# Mutating a minibinder against a Bdellovibrio periplasmic protein

The target, a periplasmic protein from an unclassified Bdellovibrio (possibly one domain of it): MKALLALTILLTAVSAHAGVKWLDISAQYTCETNHVFLKTAEGLPLNFKPNEKVIYQPDVSKNQNLVIGNYGYIIWIRQLSDTEMGFTILKNINGEMKQDQTLSFASSQASTEMDFPLNNSAGEGSARCKIELSSKPSDKFK

The starting 72-residue minibinder: MSKKIEIKITKEKVEKFLRENINFDEELEEEEYTVKIYILDDGEHILVQIIDENGEVVNNIIVPIENLKQLL

Folding the sequences together gives this model.
Amino acid sequence: MKALLALTILLTAVSAHAGVKWLDISAQYTCETNHVFLKTAEGLPLNFKPNEKVIYQPDVSKNQNLVIGNYGYIIWIRQLSDTEMGFTILKNINGEMKQDQTLSFASSQASTEMDFPLNNSAGEGSARCKIELSSKPSDKFK
Amino acid sequence: MSKKIEIKITKEKVEKFLRENINFDEELEEEEYTVKIYILDDGEHILVQIIDENGEVVNNIIVPIENLKQLL
């Protein structure tokens, strides 16, 4: 009886603290391009030579995304839970955008490096991008 | 992305949609665009692709799903 009551109180306390939490997420892409062009979601070119280093800091709060090639990949940085940030890779497969991969991080800082090879109608070439994320709690409700 | 919607939208509606959702200050050249709309896996966002008459994607943004009404 006492253990069940204590568990009930514990679960209630967890529920009381499980309100909607927003994370303020900051991001930076550092990409090395190989015969590929990068742009913002708005279509703004990020490089003007096919082989160059590109540094881009999106406004995550506005869902600004990195686009690689002729919409071969779109990288969507987002909050995945009350405590996790991450990103979803959208990949063009036969003219259709598919959610290819989602990576999540429970830490307030994360860094990963990935290759984005282009094949088929999305163009040729590749980009290798370092994706750096950081987060802090926000006062905003979700 | 389990669902896709494809519609034809006038230049004016596309320009208005882009200006309301991003910092878009350009004039589109064609009178009508094909718009592909994908519902993303959180059920709260859509990917909106703006496609010209040659089949080229000229813009592509992620917005909250409630913004879909701006295109319809």

The site spans target strands bearing I74, W76, R78 and M97, and loops bearing E42 and Y71. Initially, the binder's L40, H45 and I62 meet target W76, its V57 and N60 meet target Y71, and its D41 forms a salt bridge with target R78. Below, residues are the binder's unless marked as the target's.

All structures and outcomes here are computed; no binding has been measured.

## Variant 1

Q: Does I22V+D41M+D42E cost any predicted binding relative to the starting design?

A: Yes, predicted binding is lost, and the model cannot place this variant reliably. Methionine cannot reproduce loop residue D41's salt bridge with target R78, which may contribute. The starting design remains the current lead.

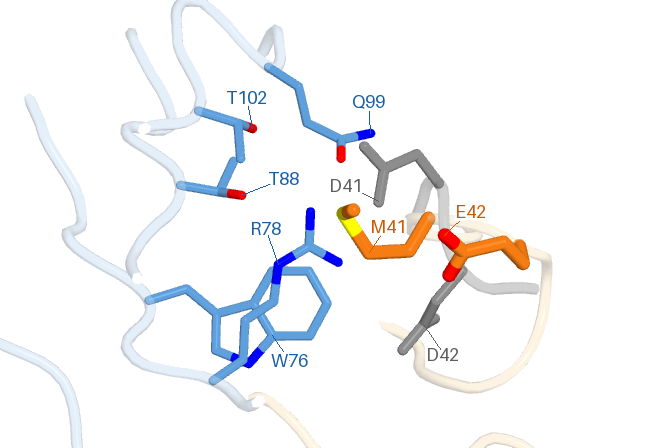
D41M+D42E overlaid on the earlier pose near target W76, R78 and Q99, with old side chains gray, new ones orange and target residues blue. In every panel, a dashed line is a polar contact in that particular model; the discussion ignores those that don't recur across predictions.

## Variant 2

Q: If I7K+I22E+N59R+N60H were the only difference from the current lead, would predicted binding remain the same?

A: No, it would increase greatly, and this becomes the current lead. The pose shifts. On strand 4, H60 keeps N60's contacts with target Y71 and I74, adds hydrogen bonds to target N65 and Y71, and pairs backbones with target A41. Histidine's flat, polar ring can both pack and hydrogen-bond, while R59 brings positive charge against target E42. These gains plausibly outweigh E22's like charge near target E42 and the loss of D41's salt bridge, though no mutation is isolated. K7 makes no lasting contact.

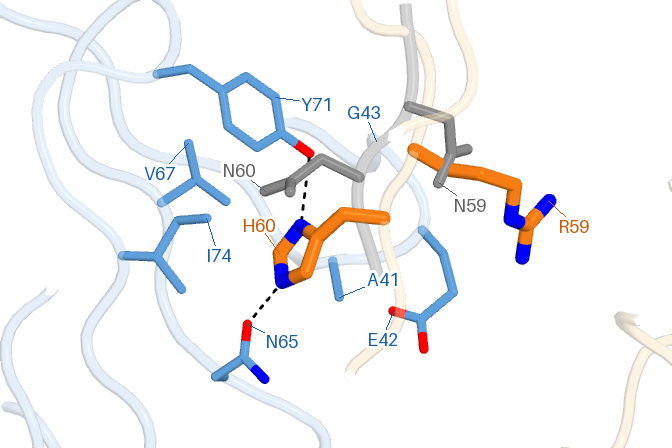
N60H+N59R with target A41, E42, N65, Y71 and I74.

## Variant 3

Q: Is Y38W+L40Y+L47R predicted to strengthen or weaken binding?

A: It is predicted to weaken it sharply, leaving the pose uncertain. In the current lead, Y38 hydrogen-bonds to target E96 and M97, L40 touches target W76, and L47 lies against target I74 and M97. Larger rings may crowd these contacts, and arginine puts charge on a nonpolar patch.

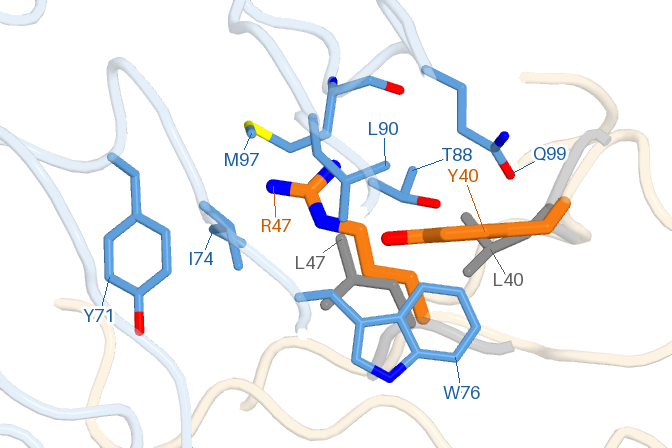
L40Y+L47R superimposed on the earlier pose beside target I74, W76 and M97.

## Variant 4

Q: Does N23Q+L47I+R59G carry a cost in predicted binding?

A: Yes, it falls. On strand 3, I47 only grazes target I74 and L90, losing leucine's snugger fit. G59 gains a backbone hydrogen bond to target Y71 but gives up target E42, and H60 loses its own bond to target Y71. These losses probably outweigh the gains.

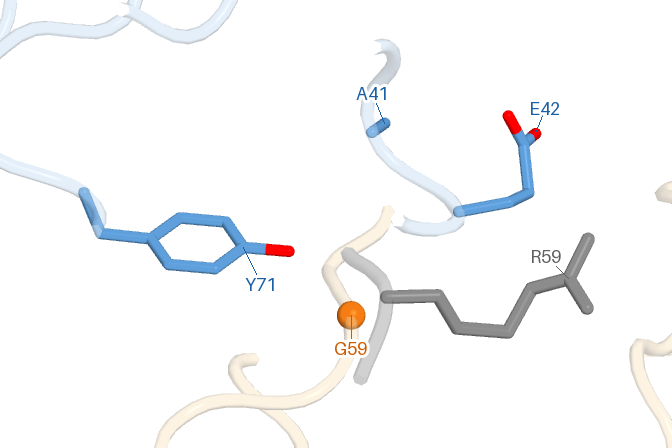
R59G with target A41, E42 and Y71.

## Variant 5

Q: With E22V+H45W+Q49R+R59A as the only difference, would predicted binding stay level?

A: No, it would drop steeply, with no dependable pose. Removing E22's charge is not enough to rescue this set. Alanine may forfeit R59's contact with target E42, and tryptophan may be awkward where H45 meets target W76.

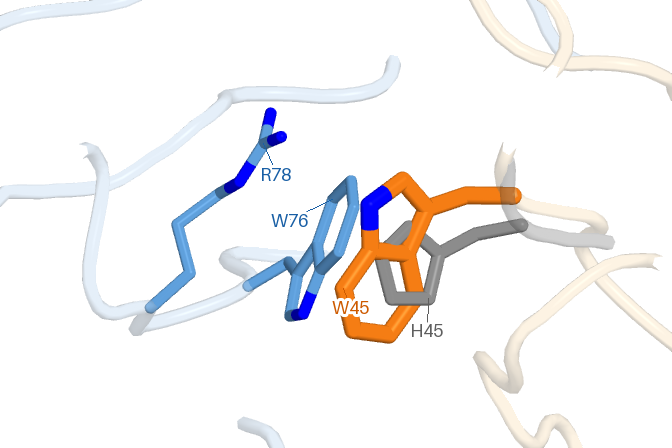
H45W near target W76 and R78.

## Variant 6

Q: Should K36Y+D42F+H45M+E56K strengthen or weaken modelled binding?

A: The model predicts weakening. Loop residue D42 forms a salt bridge with target R78 in the current lead, whereas F42 has no persistent contact. M45 still meets target W76, so the missing charge pair is a likelier cause, though Y38 also loses its bond to the target's M97 backbone.

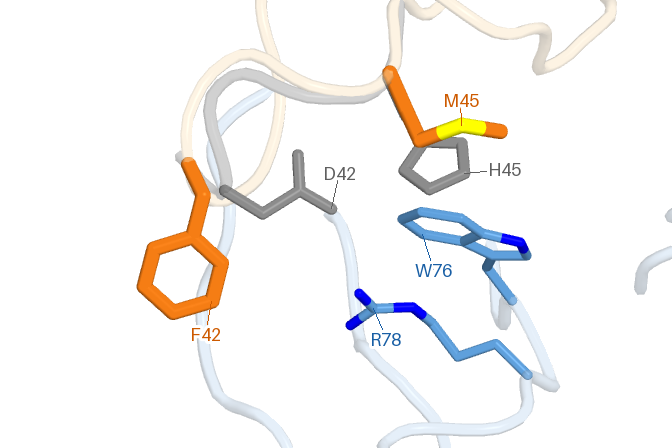
H45M+D42F beside target W76 and R78.

## Variant 7

Q: Does L40Y+D41F+E56A+I62L sacrifice any predicted binding?

A: Yes, a great deal, and the placement becomes unreliable. Both L40 and I62 rest against target W76, so altering their shapes together may spoil the fit around its ring.

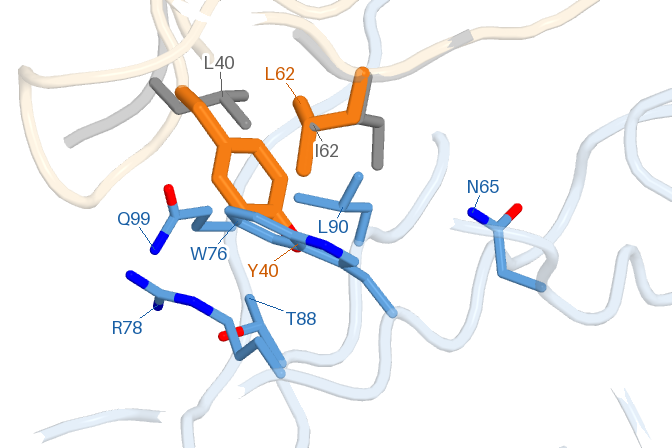
L40Y+I62L laid over the earlier pose around target N65, W76 and L90.

## Variant 8

Q: If only E22Y+D41Y+E56V changed, would computed binding be the same?

A: No, it would be far weaker. Y22 replaces a like-charge encounter with packing against target E42, and Y41 keeps both contact and a backbone bond with target Q99. However, H60 loses its backbone pairing with target A41, which may matter more than those local fits.

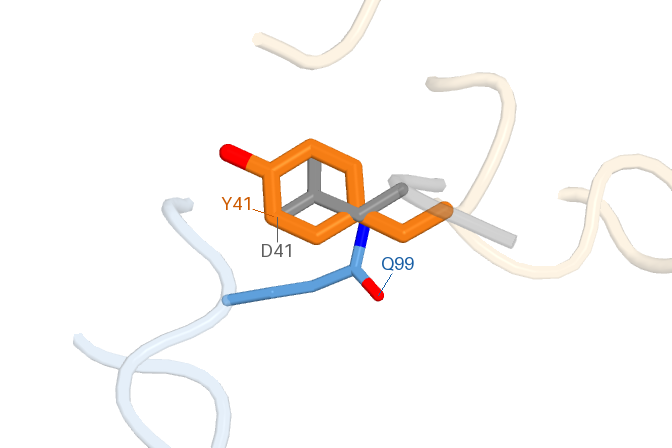
D41Y next to target Q99.

## Variant 9

Q: Is S2E+D42S+E56D+I62Q expected to strengthen or weaken binding?

A: It is expected to weaken it greatly, and no trustworthy pose emerges. Serine removes the charge that pairs with target R78, while glutamine puts a polar group where I62 meets target W76. Either could contribute.

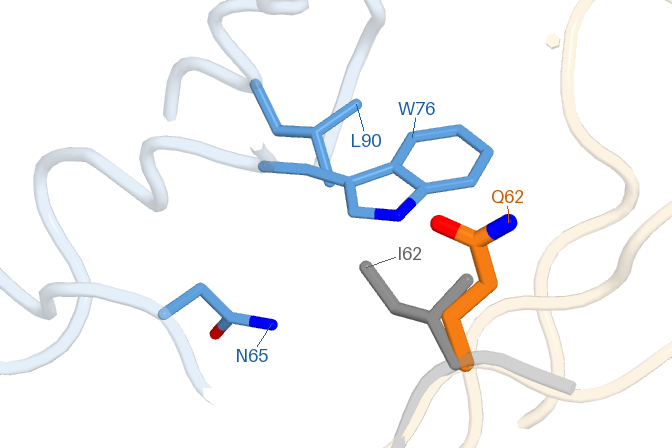
I62Q placed on the earlier pose near target N65, W76 and L90.

## Variant 10

Q: Does D41E+Q49F+K69E cost any predicted binding?

A: No, it brings a large predicted gain and becomes the current lead. On strand 3, Q49 only brushes target Y71 and M97, while F49 settles against both, plausibly because an aromatic ring suits that largely nonpolar surface. E41 still touches target Q99 without the backbone bond, and E69, in a helix, makes no lasting contact.

The backbones of N23 and H60 gain hydrogen bonds to target K62 and N63, respectively. Meanwhile, Y38 lets go of target M97, and I62 loses its backbone bond to target N63. The gain belongs to the three mutations jointly.

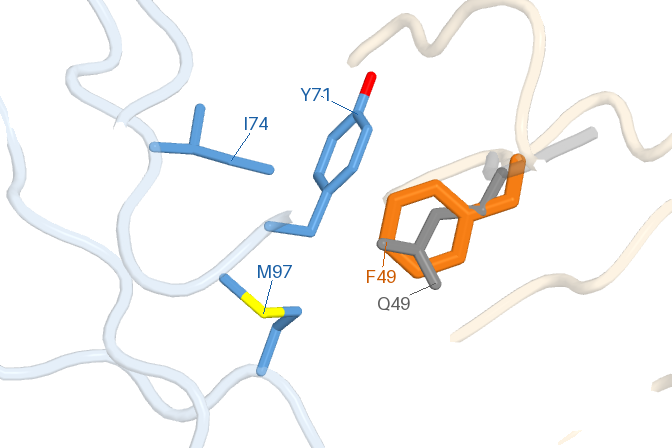
Q49F with target Y71, I74 and M97.

## Variant 11

Q: Were S2N+H45W+V57D+I62L the only difference, would predicted binding be unchanged?

A: No, it would decrease markedly. W45 and L62 still reach target W76, D57 still meets target Y71, and N2 bonds to the target's M97 backbone. Yet L40 loses target W76, and the bonds to target K62 and N63 from N23 and H60 disappear. The new shapes may seat the binder less well.

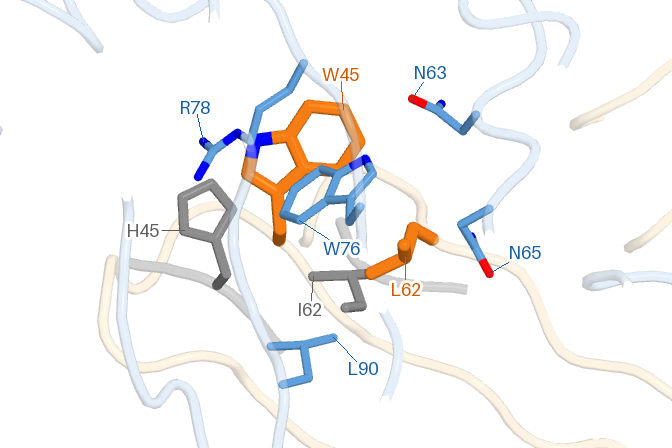
I62L+H45W near target N63, W76 and R78.

## Variant 12

Q: Is N23R+F49R+R59F+I62L predicted to tighten or loosen binding?

A: It is predicted to loosen it greatly, with the pose left in doubt. Charge replaces the ring against target Y71 and M97, and a ring replaces the charge beside target E42. Both exchanges plausibly mismatch their surroundings.

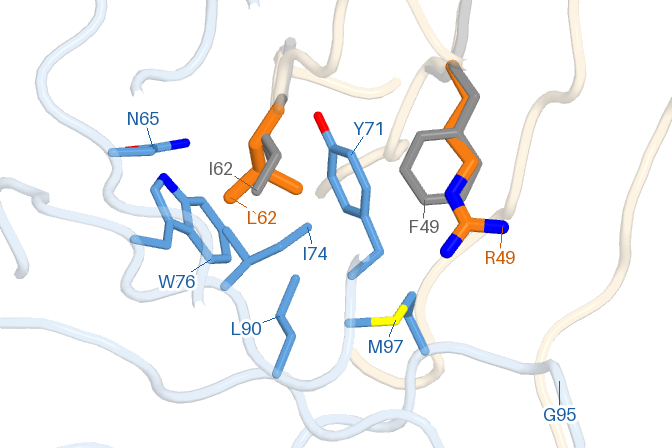
I62L+F49R overlaid on the earlier pose by target Y71, W76 and M97.

## Variant 13

Q: Does D25F+L40T+E41P+V57Q give up any modelled binding?

A: Yes, the predicted loss is large. T40, P41 and Q57 still touch target W76, Q99 and Y71, respectively. But F25 loses D25's salt bridge with target K62, and the backbone bonds from N23 and H60 to target K62 and N63 vanish. A looser hold on that target loop may explain the result.

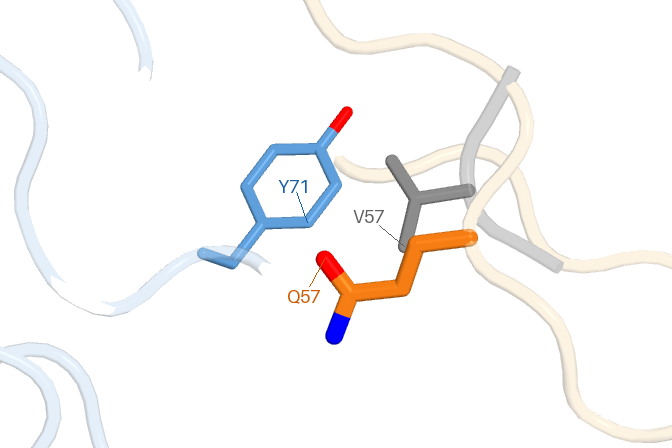
V57Q beside target Y71.

## Variant 14

Q: If E22M+L40R+I62V were the sole difference, would predicted binding hold?

A: No, it would fall heavily, and the model finds no convincing placement. Arginine brings length and charge to L40's spot beside target W76, while valine shortens I62. Together they may disrupt the packing there.

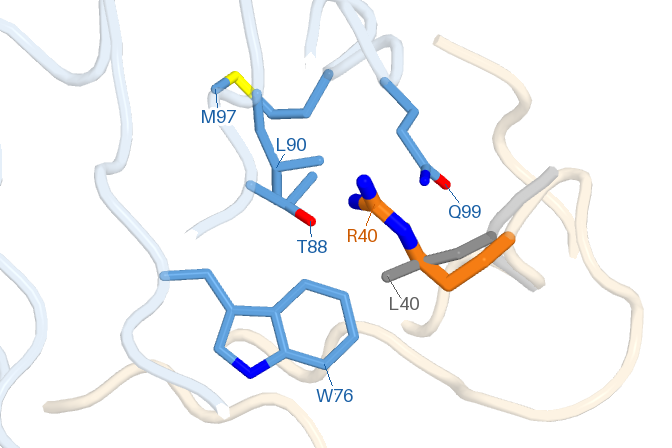
L40R superimposed on the earlier pose near target W76, L90 and Q99.

## Variant 15

Q: Is E22K+E41H+V57A+I62G predicted to strengthen or weaken binding?

A: It is predicted to weaken it severely, with an uncertain pose. K22 could complement target E42, but alanine and glycine strip away nonpolar surface that meets target Y71 and W76. Glycine may also destabilize strand 4.

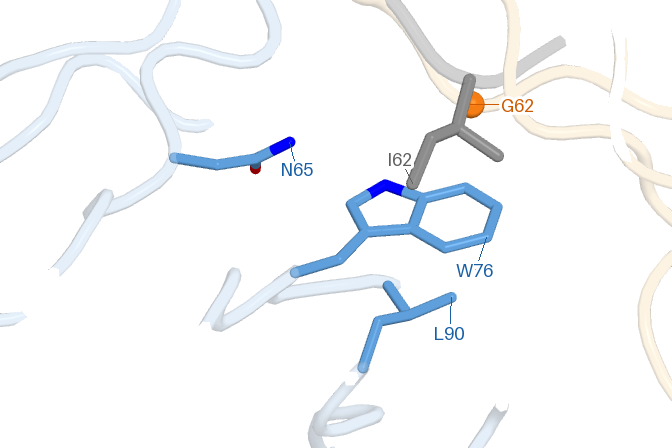
I62G near target N65, W76 and L90.

## Variant 16

Q: Does E26M+L40I+E41V cost any predicted binding?

A: Yes, much is lost. I40 retains target W76, V41 gains a backbone bond to target Q99, and M26 makes no lasting contact. Those local contacts do not explain the drop, but N23 and H60 again lose their backbone bonds to target K62 and N63.

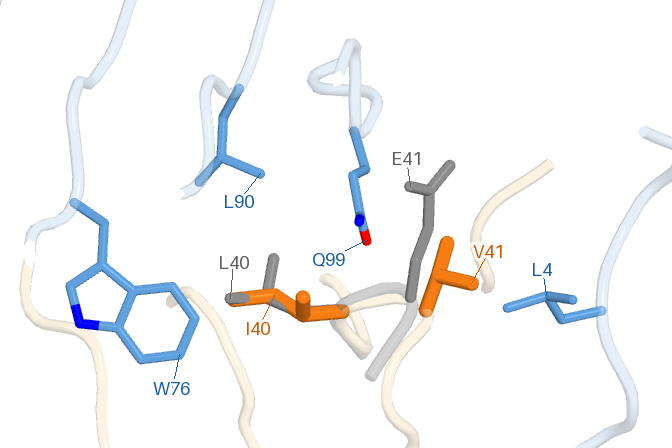
L40I+E41V near target W76, L90 and Q99, with the old binder laid onto the new pose.

## What the target wants

The best design is variant 10, carrying I7K+I22E+N59R+N60H and D41E+Q49F+K69E. It is predicted to bind far better than the start, with a confidently modelled interface.

Its sequence: MSKKIEKKITKEKVEKFLRENENFDEELEEEEYTVKIYILEDGEHILVFIIDENGEVVRHIIVPIENLEQLL

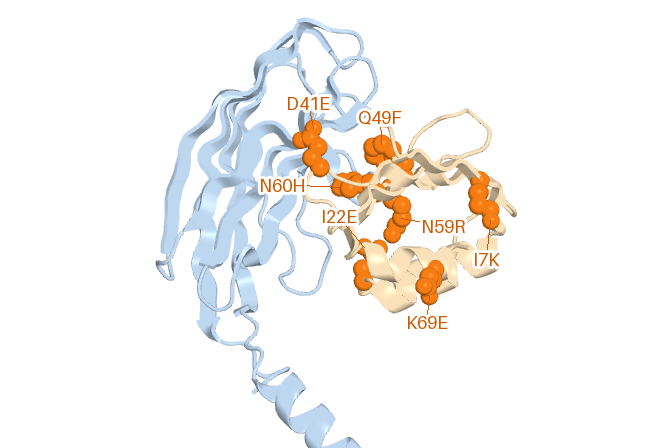
The final complex, with the target pale blue, the binder pale orange and side chains differing from the start as orange spheres.

The predictions favor a largely nonpolar center: L40, H45 and I62 around target W76, L47 against target I74 and M97, aromatic F49 against target Y71 and M97, and V57 beside target Y71. H60 combines packing with hydrogen bonds to target A41, N63, N65 and Y71.

At the edges, they favor complementary charges, with D25 facing target K62, D42 facing target R78 and R59 beside target E42. E41 meets target Q99, and N23's backbone bonds to target K62. E22's like charge is tolerated, though not shown to help.

The predictions discourage putting charge into the nonpolar center, removing the salt bridges or disturbing H60's backbone bonds. Every variant altering L40 or I62 fares far worse, even with similar side chains. Since mutations always come in groups, these preferences remain inferences about each position.